# Nanobody edits against a nuclear transport factor 2 family protein

The nanobody covered a largely helical surface, with a short loop and a mix of nonpolar and charged side chains, on a nuclear transport factor 2 family protein from Propionibacteriales. All structures and binding effects described here came from computer prediction, not from laboratory measurement.

Target sequence: MEAAVNKQAAINGYAAFSAMDPEAAMKDISDSILWVVGGNNLLTGEYVGKQAVGDLWMKIVEKGFKTTPREFIAEGDKVVVLCDTELDGELGQTADVLSYDAEGKLVRFDTFGDEAVLDRVFPI

Starting nanobody: QVQLQESGGGLVQPGGSLRLSCAASGSISSFLNIGWYRQPPGKQREWVATIKITGRTDYADSVKGRFAISRDNAKNTVYLQMNDLKPEDTAVYYCNARNFLSNSWGQGTQVTVSS

Residues are numbered sequentially along each chain, with no antibody numbering scheme. Each mutant was made from the running best and compared with it.

## 1. Ser30Asp and Asn99Ser

In the binder, CDR1's Ser30 hydrogen-bonded to target Glu62, and CDR3's Asn99 lay against target Met58. The mutant ranked worse and had no reliable pose. Aspartate may have repelled Glu62, and serine may have been too short to reach Met58, but their effects could not be separated.

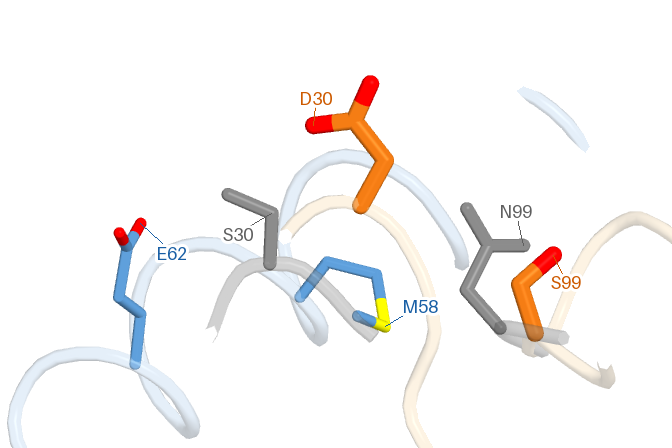
Ser30Asp and Asn99Ser with target Met58 and Glu62, showing old side chains in gray, new ones in orange and target residues in blue. These views use one predicted model apiece and draw its polar contacts as dashes; the discussion ignores those that don't recur across predictions.

## 2. Lys52Tyr and Asn99Ser

Lys52 in CDR2 donated a hydrogen bond to the backbone of target Ala19, while Asn99 touched target Met58. This pair also ranked worse, with an uncertain placement on the target. A rigid tyrosine might not reproduce the flexible lysine's bond, though Asn99Ser could equally have been responsible.

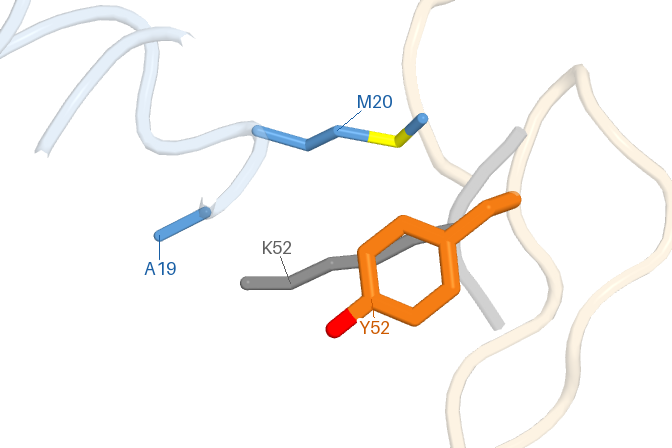
Lys52Tyr with target Ala19 and Met20.

## 3. Ile53Val

Ile53 in CDR2 rested on target Met20 and Val61. Trimming it to valine gave a design that ranked worse. No dependable pose emerged, but valine is one carbon smaller and plausibly filled this nonpolar spot less well.

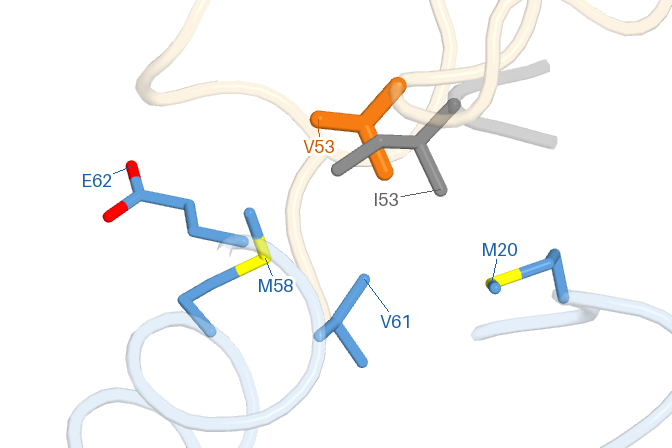
Ile53Val with target Met20, Met58, Val61 and Glu62.

## 4. Ser29Asn and Phe31Ile

Both CDR1 residues sat at the fringe, Ser29 grazing target Glu62 and Phe31 grazing target Met58. The mutant ranked better and became the running best. Asn29 and Ile31 made the same faint contacts, so the interface offered no explanation. An effect on the loop's shape was possible, from either edit or both.

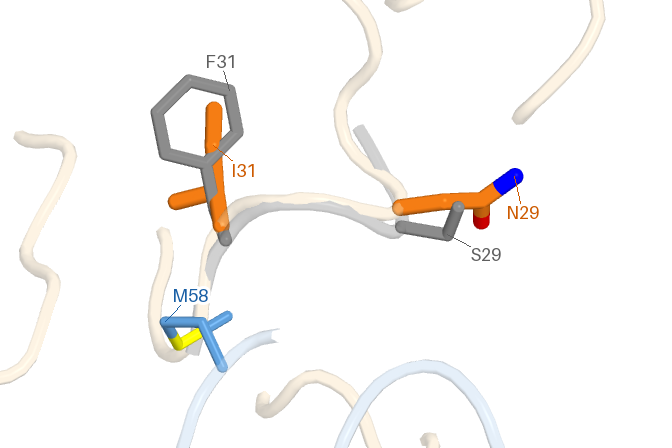
Ser29Asn and Phe31Ile with target Met58.

## 5. Phe100Trp and Leu101Ile

In CDR3, Phe100 nestled among target Phe17, Pro22, Met26, Gly54, Trp57 and Met58. Its neighbor Leu101 lay on target Met26, Lys50 and Gln51. With both replaced, the design ranked better, and the edits were carried forward.

Trp100 added target Met20 and Ala25 while giving up Met26, and Ile101 kept leucine's partners. Binder Arg98 lost its salt bridge to target Glu23. The larger indole ring probably filled the hydrophobic pocket more completely, although neither edit was tested alone.

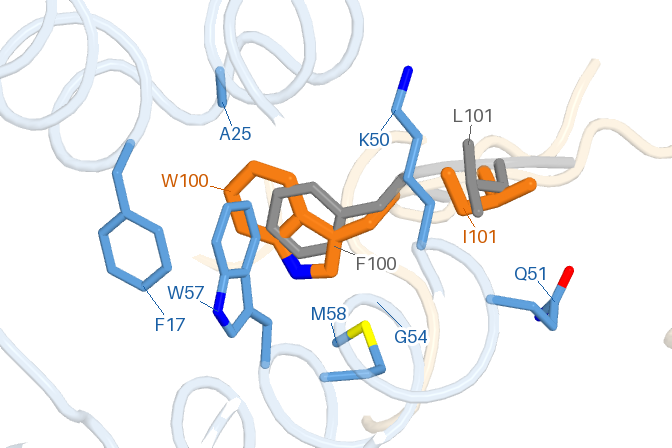
Phe100Trp and Leu101Ile with target Phe17, Ala25, Lys50, Gln51, Gly54, Trp57 and Met58.

## 6. Ile53Leu

In the running best, Ile53 leaned on target Val61. The leucine version ranked about the same and was not kept. Leu53 reached target Met20 as well as Val61, and binder Lys52 gained packing and a backbone hydrogen bond with Met20. These extra contacts brought no clear benefit, suggesting that either of these equally sized hydrophobic residues could serve.

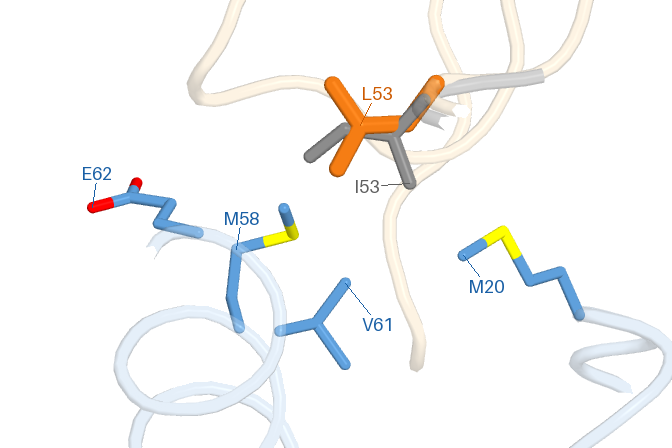
Ile53Leu with target Met20, Met58, Val61 and Glu62.

## 7. Ser30His

Ser30 was hydrogen-bonded to target Glu62. Histidine left the ranking essentially unchanged, so serine stayed. His30 preserved the bond and also packed against the glutamate. The position apparently had room for a larger side chain that could still donate a hydrogen bond.

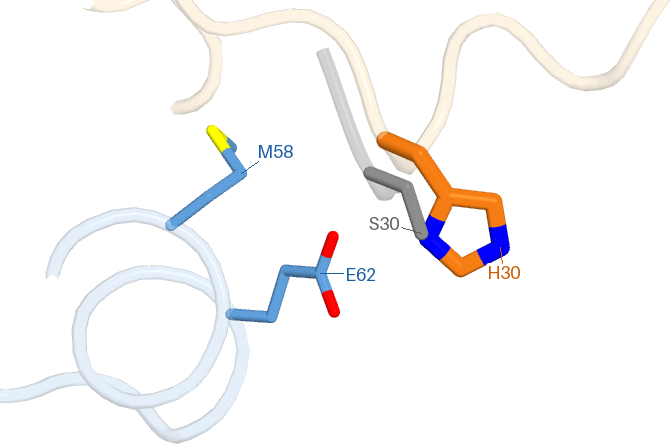
Ser30His with target Met58 and Glu62.

## 8. Ser30Asp and Trp100Phe

These edits replaced the serine bonded to target Glu62 and the tryptophan in the pocket around target Phe17 and Trp57. The result ranked far worse.

Asp30 pressed against Glu62, putting like charges together where a hydrogen bond had been. Phe100 retained most of the pocket contacts but lost target Met20. Binder Arg98 regained its salt bridge to target Glu23, which did not rescue the design. Repulsion and a less completely filled pocket may both have contributed.

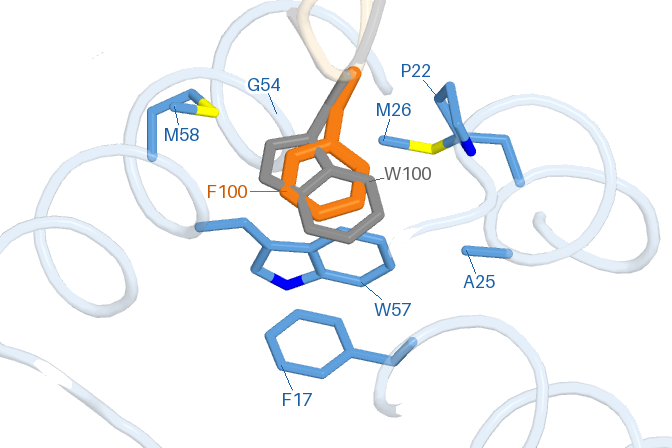
Trp100Phe with target Phe17, Pro22, Ala25, Met26, Gly54, Trp57 and Met58.

## 9. Leu32Ile and Asn33His

In CDR1, Leu32 touched target Met20, Pro22 and Met58, and Asn33 hydrogen-bonded to the Met20 backbone. Together the edits ranked far worse.

Ile32 kept the same partners, and His33 kept the bond while adding target Pro22. The only contact lost was between binder Thr54 and Met20, which hardly explained so large a drop. Isoleucine's branching near the backbone or histidine's bulk might have strained the loop.

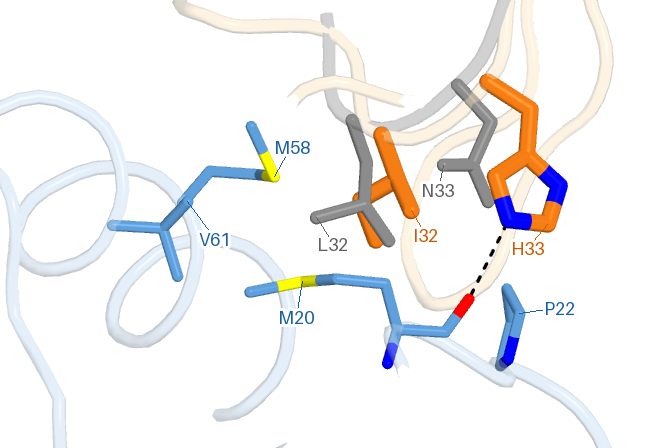
Leu32Ile and Asn33His with target Met20, Pro22, Met58 and Val61.

## 10. Ser30Pro and Ile53Glu

Ser30 supplied the hydrogen bond to target Glu62, and Ile53 covered target Val61. This mutant ranked far worse, and its position on the target was unresolved. Proline cannot donate a hydrogen bond and restricts the backbone, while glutamate would bring negative charge to a nonpolar spot beside Glu62. Either could have been costly.

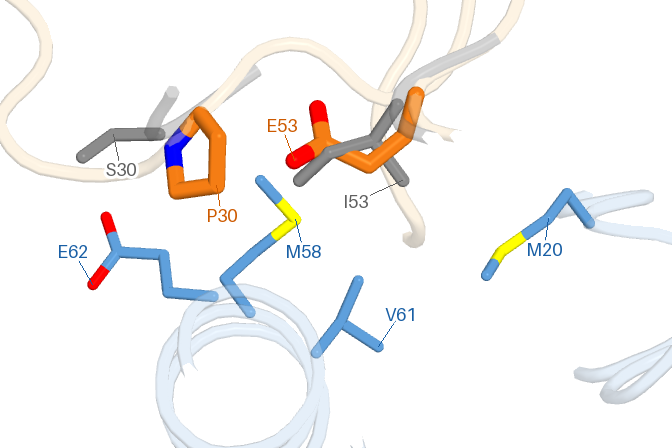
Ser30Pro and Ile53Glu with target Met20, Met58, Val61 and Glu62.

## 11. Leu32Phe

Leu32 sat among target Met20, Pro22 and Met58. With phenylalanine there, the design ranked far worse and yielded no trustworthy pose. Both residues are hydrophobic, so shape was the likelier problem: a broad, rigid ring may not have fitted the space that leucine occupied.

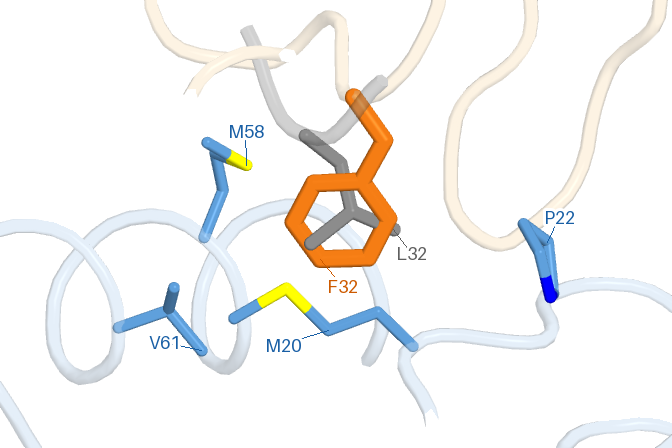
Leu32Phe with target Met20, Pro22, Met58 and Val61.

## 12. Asn33Leu

Asn33 made a hydrogen bond to the backbone of target Met20. Leucine ranked better, and this mutant took over as the running best.

The bond disappeared, and Leu33 packed on target Pro22, which binder Leu32 no longer touched. Binder Lys52 and Ile53 both gained contact with Met20. Nonpolar packing seemed to be worth more here than a hydrogen bond that water could also supply. Touching Pro22 was perhaps not enough by itself, since the polar His33 had also done so, albeit alongside another edit.

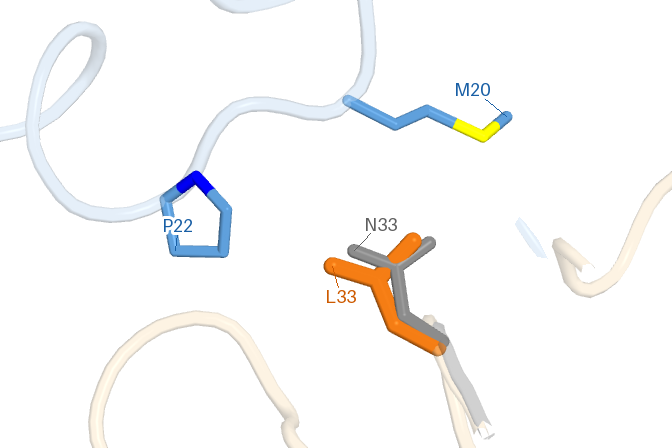
Asn33Leu with target Met20 and Pro22.

## 13. Ile53Pro

Ile53 now spanned target Met20, Val61 and Glu62. The proline mutant ranked far worse. Pro53 held no consistent contact with the target, and the losses spread: binder Ser30 lost its bond to Glu62, Thr54 left Met20, and Asn99 left target Met58. Proline's short reach and constrained backbone probably disturbed CDR2 and the seating of the other loops.

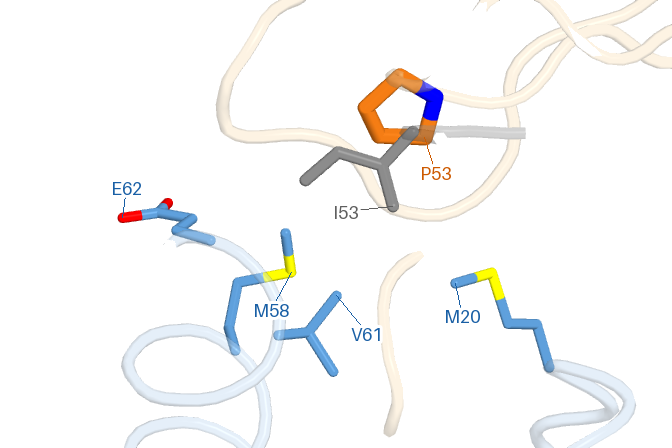
Ile53Pro with target Met20, Met58, Val61 and Glu62.

## 14. Trp100Leu

Trp100 contacted target Phe17, Met20, Pro22, Ala25, Gly54, Trp57 and Met58. On its own, this edit ranked far worse, leaving no convincing pose. Leucine is much smaller and lacks a flat aromatic face, so it likely left much of the pocket empty. That reading also fitted the earlier mutants, in which designs with tryptophan outranked those with phenylalanine.

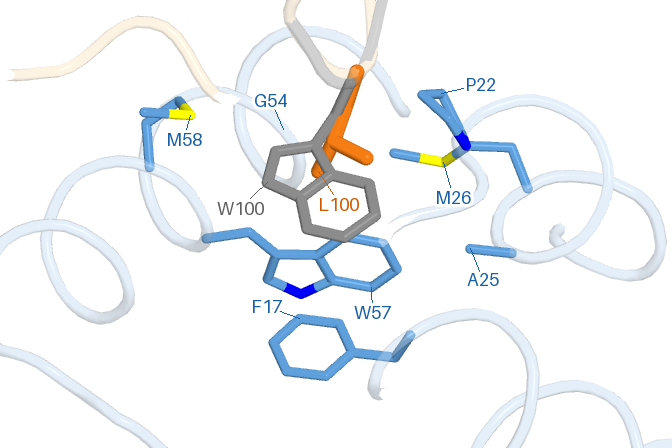
Trp100Leu, overlaid on the earlier design's pose, with target Phe17, Pro22, Ala25, Met26, Gly54, Trp57 and Met58.

## 15. Ile101Thr

Ile101 lay against target Met26, Lys50 and Gln51. Threonine ranked about level with it and was not adopted. Thr101 kept those partners and added a hydrogen bond to Gln51. At this partly polar rim, the new bond may have offset the smaller hydrophobic surface.

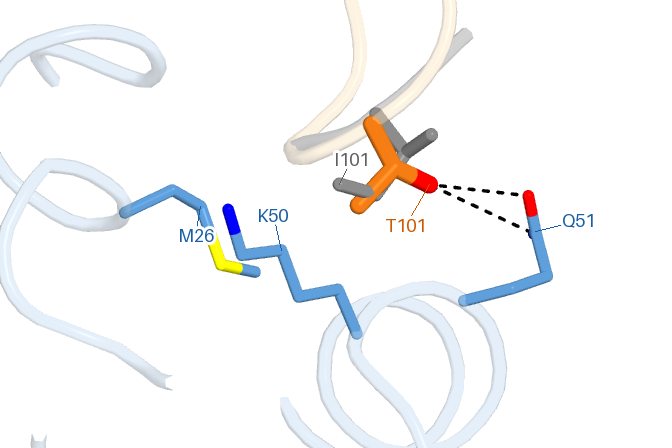
Ile101Thr with target Met26, Lys50 and Gln51.

## 16. Ser30Asp and Asn99Ser

The first mutant's edits were applied to the running best, where Ser30 still bonded to target Glu62 and Asn99 still touched target Met58. They ranked far worse.

Asp30 sat close to the like-charged Glu62, and Ser99 left Met58 and only brushed target Pro22. Binder Lys52 lost its bond to the target Ala19 backbone, and Ile53 lost target Val61. Charge repulsion could account for the drop in every Asp30 mutant, but neither of these edits was ever tried alone.

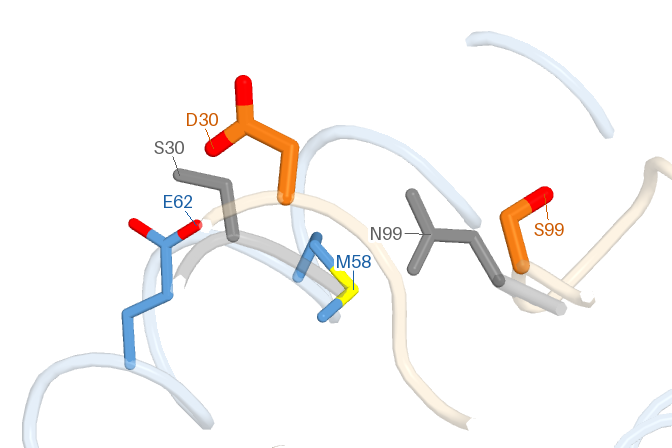
Ser30Asp and Asn99Ser with target Met58 and Glu62.

## The overall best and what the target wants

Mutant 12 was the overall best, carrying Ser29Asn, Phe31Ile, Asn33Leu, Phe100Trp and Leu101Ile. It ranked far better than the starting nanobody, and its interface was predicted with confidence.

Final sequence: QVQLQESGGGLVQPGGSLRLSCAASGSINSILLIGWYRQPPGKQREWVATIKITGRTDYADSVKGRFAISRDNAKNTVYLQMNDLKPEDTAVYYCNARNWISNSWGQGTQVTVSS

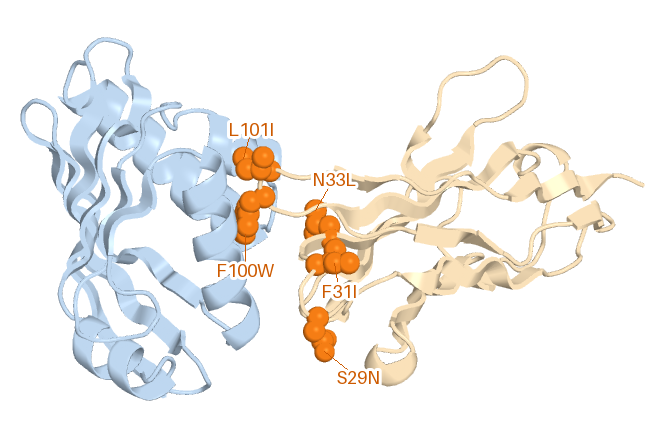
The final complex, with the target in pale blue, the binder in pale orange and side chains that differ from the start as orange spheres.

The predictions favored a binder built around a large aromatic residue at position 100, preferably tryptophan, in the pocket bordered by target Phe17, Trp57 and Met58. Around target Met20, Pro22 and Val61, they favored closely fitting aliphatic side chains: leucine at binder positions 32 and 33, and isoleucine or leucine at 53.

At the edges, the favored designs had a hydrogen-bond donor, serine or histidine, at binder position 30 facing target Glu62, and either isoleucine or threonine at 101. They retained Lys52 against the target Ala19 backbone and Asn99 against target Met58, though neither was tested in isolation. Asn29 and Ile31 helped as a pair, for unclear reasons.

The clearest choices to avoid were leucine at binder position 100, phenylalanine at 32, and valine or proline at 53. On the weaker evidence of paired edits, the predictions also disfavored proline at 30, Ile32 combined with His33, and acidic side chains near target Glu62.